# Reading an antibody interface with PemK

Target, the growth inhibitor PemK from unclassified Bacteroidota (possibly a single domain): MTISRGDIVEVNFLLPNGDFKPHPVIVLSDTLIQEIDNCFICTMITSKEIDDEASFHLTDNMFSKPPKKKCQVRCQLLTFVPEKQMIRKISSLKKTYVDKIALKVFQTCLSDISDNE

Starting antibody Fv: VH: QVQLVQSGAEVKKPGASVKVSCRASGYSVLNNIISWVRQAPGQGLEWMGWIAPLLDITDYSQKLQGRVTMTTDTSTNTVYMELRTLQSDDTAVYYCARSPLKYTPNSNPFGMDVWGQGTTVTVSS VL: DVVMTQSPLSLPVTLGQPASISCRSSQSLRPNDGDNLLNWFQQGPGQSPRRLIYKISNRSSGVPDRFSGSGSGTDFTLKISRVEAEDVGVYYCMQTTPDGITFGGGTKVEIK

Backbone model:
């Protein structure tokens, strides 16, 4: 299957106990990382009711195929996913929201830039 | 000493385009989000969009989507807003405003804590 | 789209008396995610807007302590404890959402 930036993909995660567990992610990386390492950079999606500075809450209008449950992106839960661990494409987000998620990942956990620099 | 200085007033005919500049001093535009807000004569404030220059990410108001483009020239520390296919109801004062890019306890994302002086754009036949 | 409704549209006040401006959002705020917070702006005659209050109740630098903001959910208030001549102008509330930024319609404060 072809996986692109903005796709929501079910991924088979390896847990610390050695078991695999399916979990949804949003793909944030472009084609460069896929070409270099056959991998993707993603962040986790959860249906848990959490509301903190790392939350990006999703609404139905953002999806190509809206989910049954309300969910959010966990902007601090970046993960490196090999292509072979990707199970299936579930949905996708419109580009404007993928860009806003990427911005929030940067703003919350990847920036060391001072306001006065 | 954070300051935004905008280009001068412009008079345009319907169907033309306008490109307004917003030059930052006292900080790099790369460390900020720059919003554009306009105000028609006697009217309230209307958000047009923002640009995050470091990541080259933009968000435009639905009303103006397709007619507005925001760009950055890092060599001059300047952000541009271009509005195309001008009509008479685009006559307004156009403001740029900044927000810090980084989340801190003392920052408000998209909070517009520093404003430019405004640029009057008049669209008339 | 989020709609921000301000009241009153015009607020004539007597110098030295309190003033109160209301802002109502069509969408409830999420107070902890940082993207749905309410700000207040003042625009004096012929001037650019300036921010008074950010994150509902925090005064911006240089703003006198006679200005205070409060509210939660959909209902927010800006109060001026004792109006001074320099407080004339139009006051705007503003909300940010993932779909964009929305200003209220404005409240004109003037001395009667």
């Amino acid at each position: 299957m072809t996986i692109s930036r903005g796709d929501i993909v079910e991924v088979n995660f390896l847990l610390p106990n050695g078991d695999f567990k399916p979990h949804p992610v949003i793909v944030l990386s472009d084609t460069l990382i896929q070409e270099i390492d056959n991998c993707f950079i993603c962040t986790m999606i959860t249906s848990k009711e959490i509301d903190d500075e790392a939350s990006f809450h999703l609404t139905d209008n953002m999806f190509s195929k809206p989910p049954k449950k309300k969910c959010q992106v966990r902007c601090q839960l970046l993960t490196f996913v090999p292509e072979k661990q990707m199970i299936r494409k579930i949905s996708s987000l419109k580009k404007t929201y993928v860009d806003k998620i990427a911005l929030k990942v940067f703003q919350t956990c990847l920036s060391d830039i001072s306001d006065n620099e | 000493q954070v300051q935004l200085v905008q280009s001068g007033a412009e008079v345009k005919k319907p169907g033309a385009s306008v490109k307004v500049s917003c030059r930052a001093s006292g900080y790099s535009v790369l460390n900020n989000i720059i919003s554009w807000v306009r105000q028609a004569p006697g009217q309230g404030l209307e958000w047009m969009g923002w640009i995050a220059p470091l990541l080259d990410i933009t968000d435009y108001s639905q009303k103006l989507q397709g007619r507005v483009t925001m760009t950055t020239d890092t060599s001059t520390n300047t952000v541009y807003m271009e509005l195309r296919t001008l009509q008479s109801d685009d006559t307004a004062v156009y403001y740029c405003a900044r927000s810090p890019l980084k989340y801190t306890p003392n920052s408000n994302p998209f909070g517009m804590d520093v404003w430019g002086q405004g640029t009057t754009v008049t669209v008339s036949s | 789209d989020v709609v921000m409704t301000q009241s009153p549209l015009s607020l004539p006040v007597t110098l030295g008396q309190p003033a109160s401006i209301s802002c109502r959002s069509s969408q409830s705020l999420r107070p902890n995610d940082g993207d749905n917070l309410l700000n207040w702006f003042q625009q004096g005659p012929g001037q650019s807007p300036r921010r008074l209050i950010y994150k509902i109740s925090n005064r911006s630098s240089g703003v006198p302590d006679r200005f205070s903001g409060s509210g939660s959910g959909t209902d927010f208030t800006l109060k001026i404890s004792r109006v001074e001549a320099e407080d004339v102008g139009v006051y705007y509330c503003m909300q940010t959402t993932p779909d964009g930024i929305t200003f209220g319609g404005g409240t004109k404060v003037e001395i009667k």

The site comprised a helix bearing K100, L103, K104, F106 and Q107, with neighbors including the acidic loops around E53 and D115. Antibody residues are marked HC (heavy chain) or LC (light chain) and numbered sequentially along each chain; unmarked residues belong to PemK. All structures and binding outcomes here were computed, not measured.

## The heavy-chain loops and light-chain edge

Round 1 combined HC A52W with LC R30W/D33Y. HC A52 had rested on L103, LC R30 had hydrogen-bonded to H57, and LC D33 had made a backbone hydrogen bond with K104 while lying near like-charged D51. For this variant, predicted affinity declined sharply. No reliable pose emerged; three bulky aromatics may have crowded the interface.

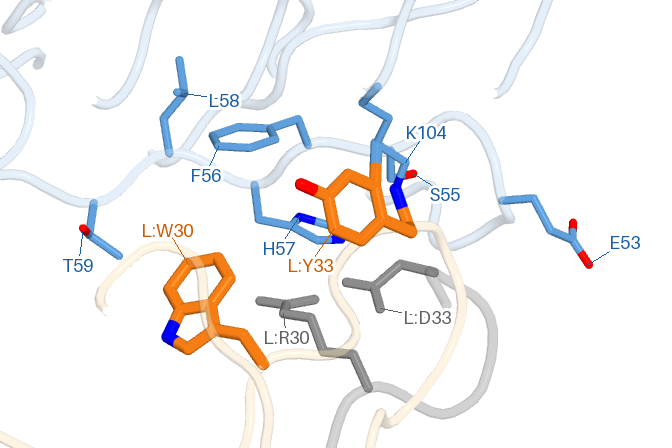
LC D33Y/R30W are shown near E53, H57 and K104, with old side chains gray, new ones orange and target residues blue. These views use one predicted model apiece and draw its polar contacts as dashes; the text goes by what most predictions agree on, which may be fewer bonds.

Round 2 tried HC N31K/K102Y on the unchanged baseline. Both original residues had touched I113, and the lysine also met S111 and D112. Modeling suggested that the pair loosened binding. The structure was too uncertain to show why.

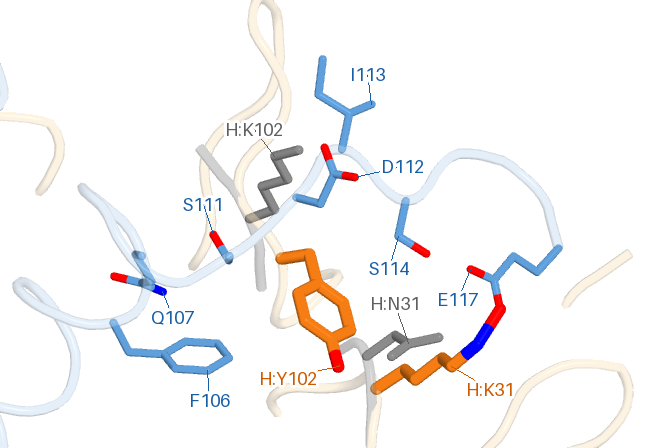
HC K102Y/N31K are shown with S111, D112 and I113.

Round 3 introduced HC L54I/D59W/L101M. Both leucines had contacted F106, and the aspartate had formed a salt bridge with K100. The change hurt predicted binding. Isoleucine and methionine still reached F106, while tryptophan lay against T96, Y97 and K100. Losing the charge pair was a plausible cause, though not an isolated one.

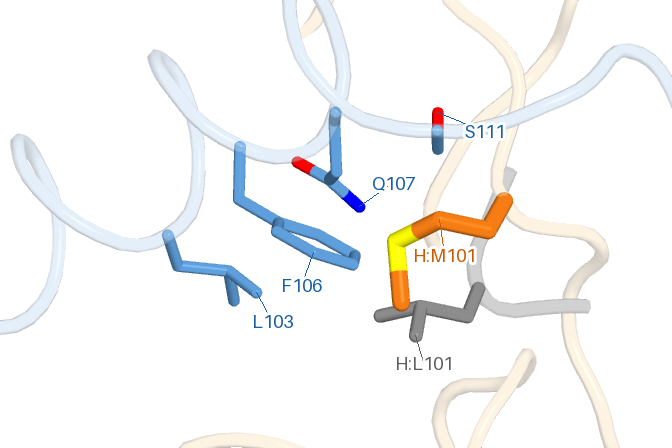
HC L101M is shown beside L103, F106 and Q107.

Round 4 made LC R30G/D99A, removing side chains hydrogen-bonded to H57 and Y97, respectively. The pair was predicted to be about neutral, and the baseline stayed. Neither new residue kept a lasting contact, suggesting that those bonds contributed little net benefit.

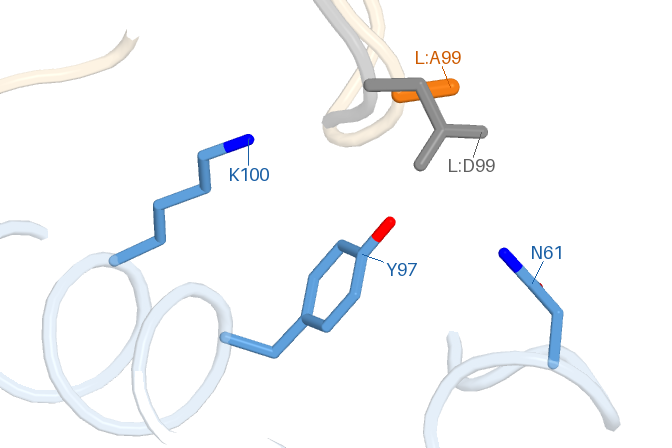
LC D99A is shown near N61, Y97 and K100.

## HC CDR2 and CDR3 along the helix

Round 5 tested HC A52V/K102H, at positions touching L103 and the S111–I113 stretch. Computed target engagement was comparable to the baseline, which was retained. Valine still met L103, while histidine contacted N116 and made a backbone hydrogen bond there. Backbone bonds to Q107 and E53 disappeared elsewhere, so gains and losses may have balanced.

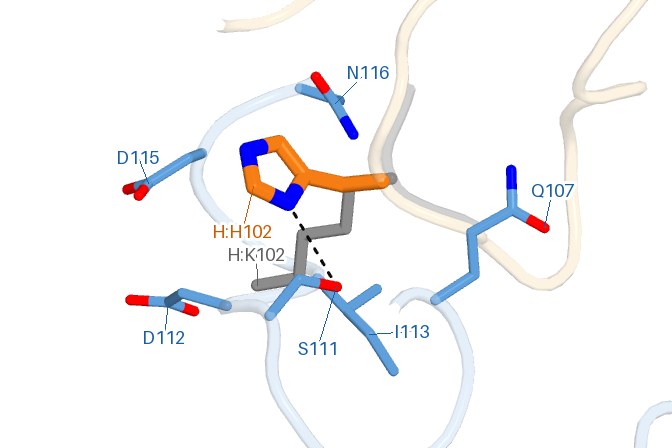
HC K102H is shown with S111, I113 and N116.

Round 6 brought HC D59I/K102R/F110N. The aspartate had paired with K100, the lysine had lain along S111–I113, and the phenylalanine had grazed L103. Predicted affinity fell steeply. The antibody could not be placed confidently, but removing the charge opposite K100 was again a suspect.

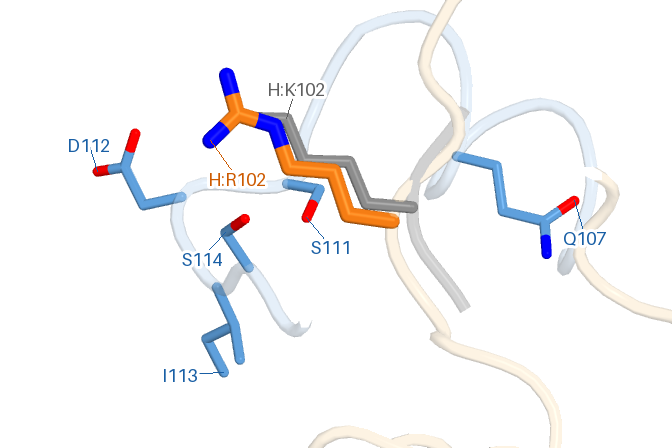
HC K102R is shown near S111, D112 and I113.

Round 7 joined HC K102P/P109G to LC D99L. The old residues had, in order, contacted S111–I113, brushed Q107 and hydrogen-bonded to Y97. The modeled complex suggested essentially unchanged binding, and the baseline stood. In a shifted pose, HC P102 met L103, HC G109 had no stable partner, and LC L99 skimmed N61 and Y97. HC W50 and HC A52 left L103 while HC Y103 reached it, perhaps compensating.

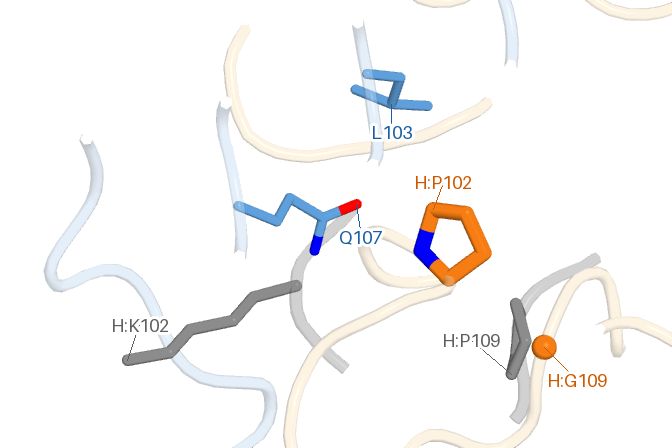
HC K102P/P109G are shown near L103 and Q107, with the old binder overlaid on the new pose.

Round 8 paired HC D59P with LC R30Q, replacing partners of K100 and H57. The change badly hurt predicted binding and left no dependable pose. Because losing LC R30 had been tolerated in round 4, proline seemed the likelier cause: it removed the charge and may have distorted the backbone.

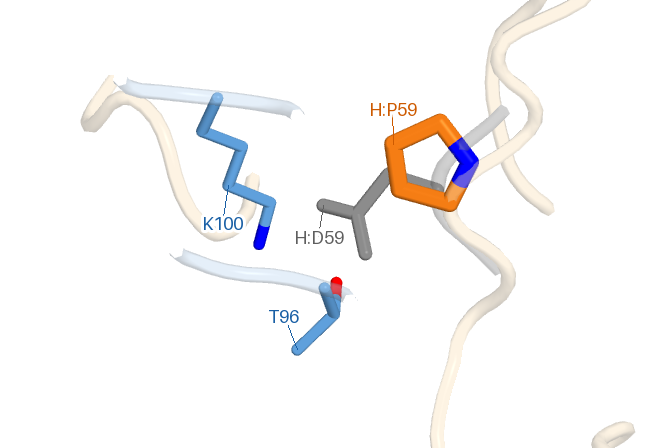
HC D59P is shown beside T96 and K100, with the variant overlaid on the earlier pose.

Round 9 made HC A52T/L55W/K102V. The alanine had touched L103, the leucine both L103 and F106, and the lysine S111–I113. The combination was predicted to be strongly detrimental. Its contacts were unresolved, but a polar threonine and a large tryptophan may have fitted this hydrophobic patch poorly.

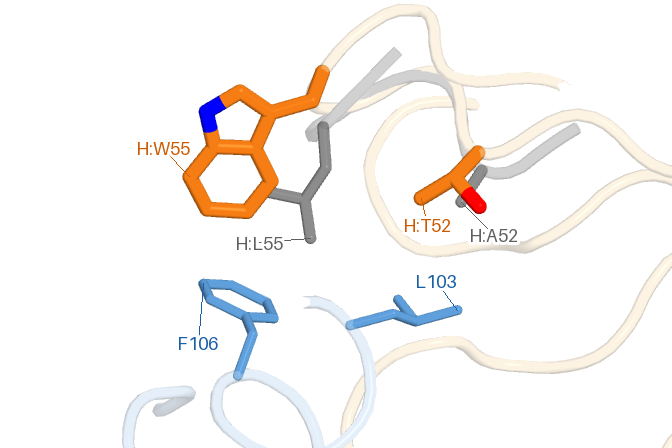
HC L55W/A52T are shown against L103 and F106, with the variant overlaid on the earlier pose.

Round 10 tried HC W50M/L55G. The tryptophan had covered K100 and L103, and the leucine had spanned L103 and F106. Computed engagement was greatly reduced, leaving the starting design as the baseline. No trustworthy structure resulted, though smaller side chains would probably have buried less of the helix.

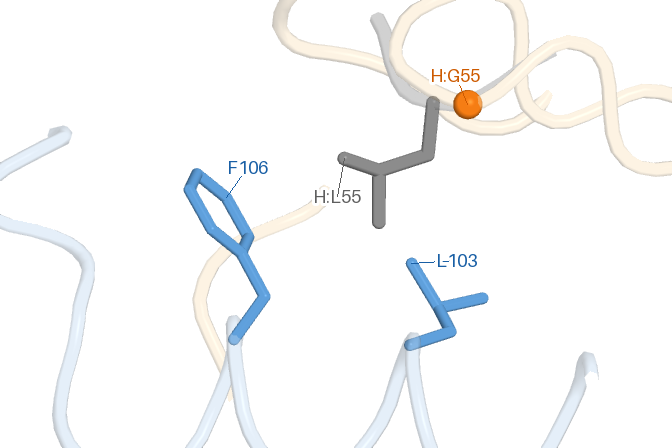
HC L55G is shown with L103 and F106.

## The helix and its flanking loops

Round 11 combined HC L54I/S107T with LC D35N. The leucine had touched F106, the serine had lacked a consistent partner, and the aspartate had formed a salt bridge with K104. Predicted affinity improved, and this variant became the baseline.

Isoleucine kept the F106 contact, while neither of the other new residues steadily engaged PemK. Elsewhere, HC P105 gained contact with E53, LC N32 switched its backbone hydrogen bond from E53 to D51, and LC D33 no longer held its charge close to D51. Reduced repulsion at this acidic loop may have outweighed the lost salt bridge, although no single replacement could be credited.

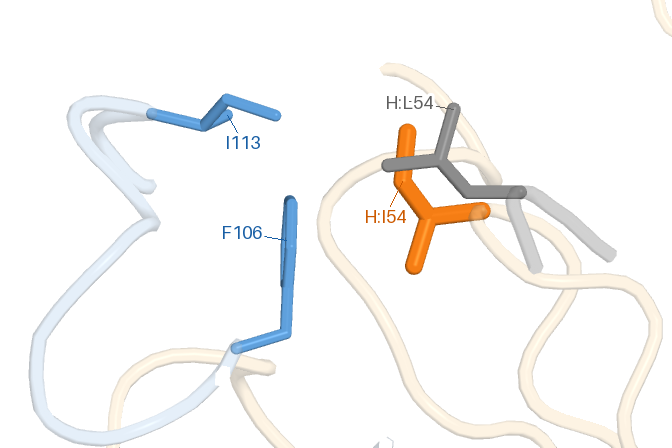
HC L54I is shown beside F106 and I113.

Round 12 added HC R98K/L101D and LC N32R to that baseline. The arginine had grazed D115, the leucine had contacted F106 and Q107, and the asparagine had met D51 and D52. The modeled complex suggested much looser binding. The pose moved: LC R32 paired with E49, neither new HC residue held a contact, and HC Y103 lost its backbone bond to Q107. Placing a carboxylate beside hydrophobic F106 was plausibly costly.

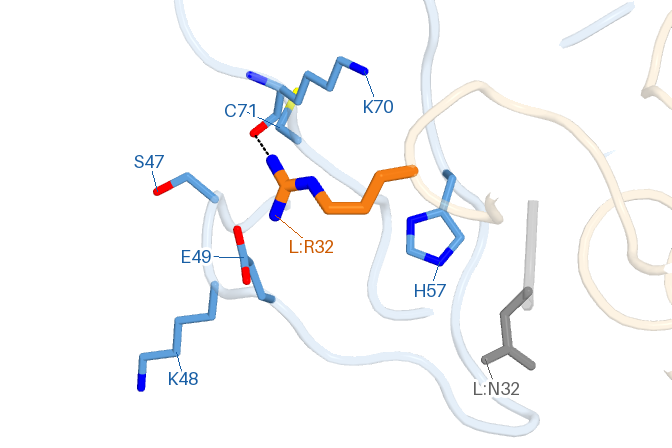
LC N32R is shown near E49, H57 and K70, with the old binder overlaid on the new pose.

Round 13 tested HC G26L/L30I. The glycine had only brushed E117, and the leucine had made no lasting contact. The change was neutral for predicted binding and was not kept. Neither new side chain settled against PemK, which probably explained the result despite contacts gained elsewhere.

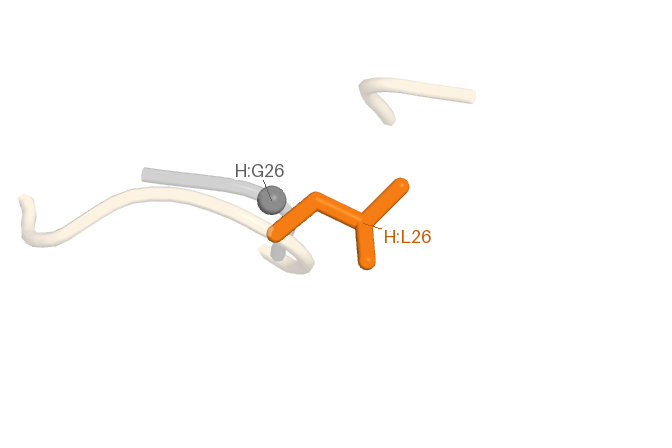
HC G26L is shown with no target residue close enough to draw.

Round 14 applied HC Y103N/D113A to the round 11 baseline. The tyrosine had lain against E53, K104, Q107 and T108, with a backbone bond to Q107; the aspartate had no stable target partner. The pair was predicted to be beneficial and was kept.

Asparagine preserved the Q107 bond and added hydrogen bonds to T108 and the E53 backbone. Alanine lightly touched E117, which also gained contacts with HC P100, HC T107 and HC N108. A compact amide may have suited these polar partners, and removing an acid may have eased the approach of E117, but the effects were not separated.

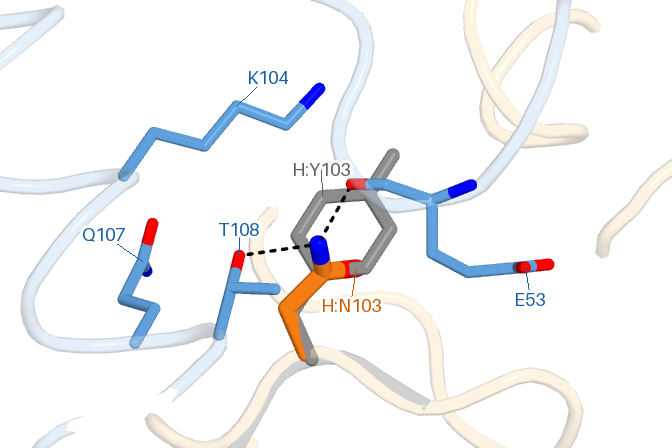
HC Y103N is shown among E53, K104, Q107 and T108.

## The whole interface

The best design came from round 14 and carried HC L54I/Y103N/S107T/D113A with LC D35N. It was predicted to bind far better than the start, with moderate confidence in the modeled interface.

Final sequence: VH: QVQLVQSGAEVKKPGASVKVSCRASGYSVLNNIISWVRQAPGQGLEWMGWIAPILDITDYSQKLQGRVTMTTDTSTNTVYMELRTLQSDDTAVYYCARSPLKNTPNTNPFGMAVWGQGTTVTVSS VL: DVVMTQSPLSLPVTLGQPASISCRSSQSLRPNDGNNLLNWFQQGPGQSPRRLIYKISNRSSGVPDRFSGSGSGTDFTLKISRVEAEDVGVYYCMQTTPDGITFGGGTKVEIK

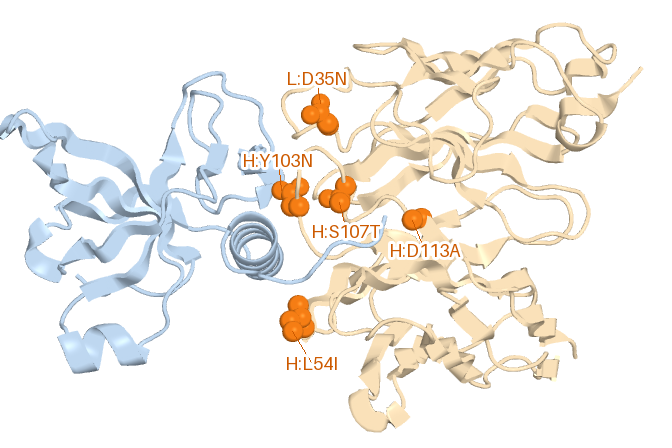
The final complex is shown with PemK pale blue, the antibody pale orange and side chains differing from the start as orange spheres.

Because replacements always came in groups, the preferences at single positions remained inferences. The predictions favored hydrophobic cover over L103 and F106: tryptophan at HC 50, a small nonpolar residue at HC 52, and aliphatic side chains at HC 54, 55, 57 and 101. Around that core, they favored aspartate at HC 59 opposite K100, a compact hydrogen-bonding residue at HC 103, and neutral residues in place of the acids at LC 35 and HC 113.

LC 30, LC 99 and HC 102 tolerated some replacements. The predictions argued against removing the K100 salt bridge, putting a bulky or polar residue at HC 52, greatly enlarging or deleting the side chain at HC 55, and placing an acid at HC 101.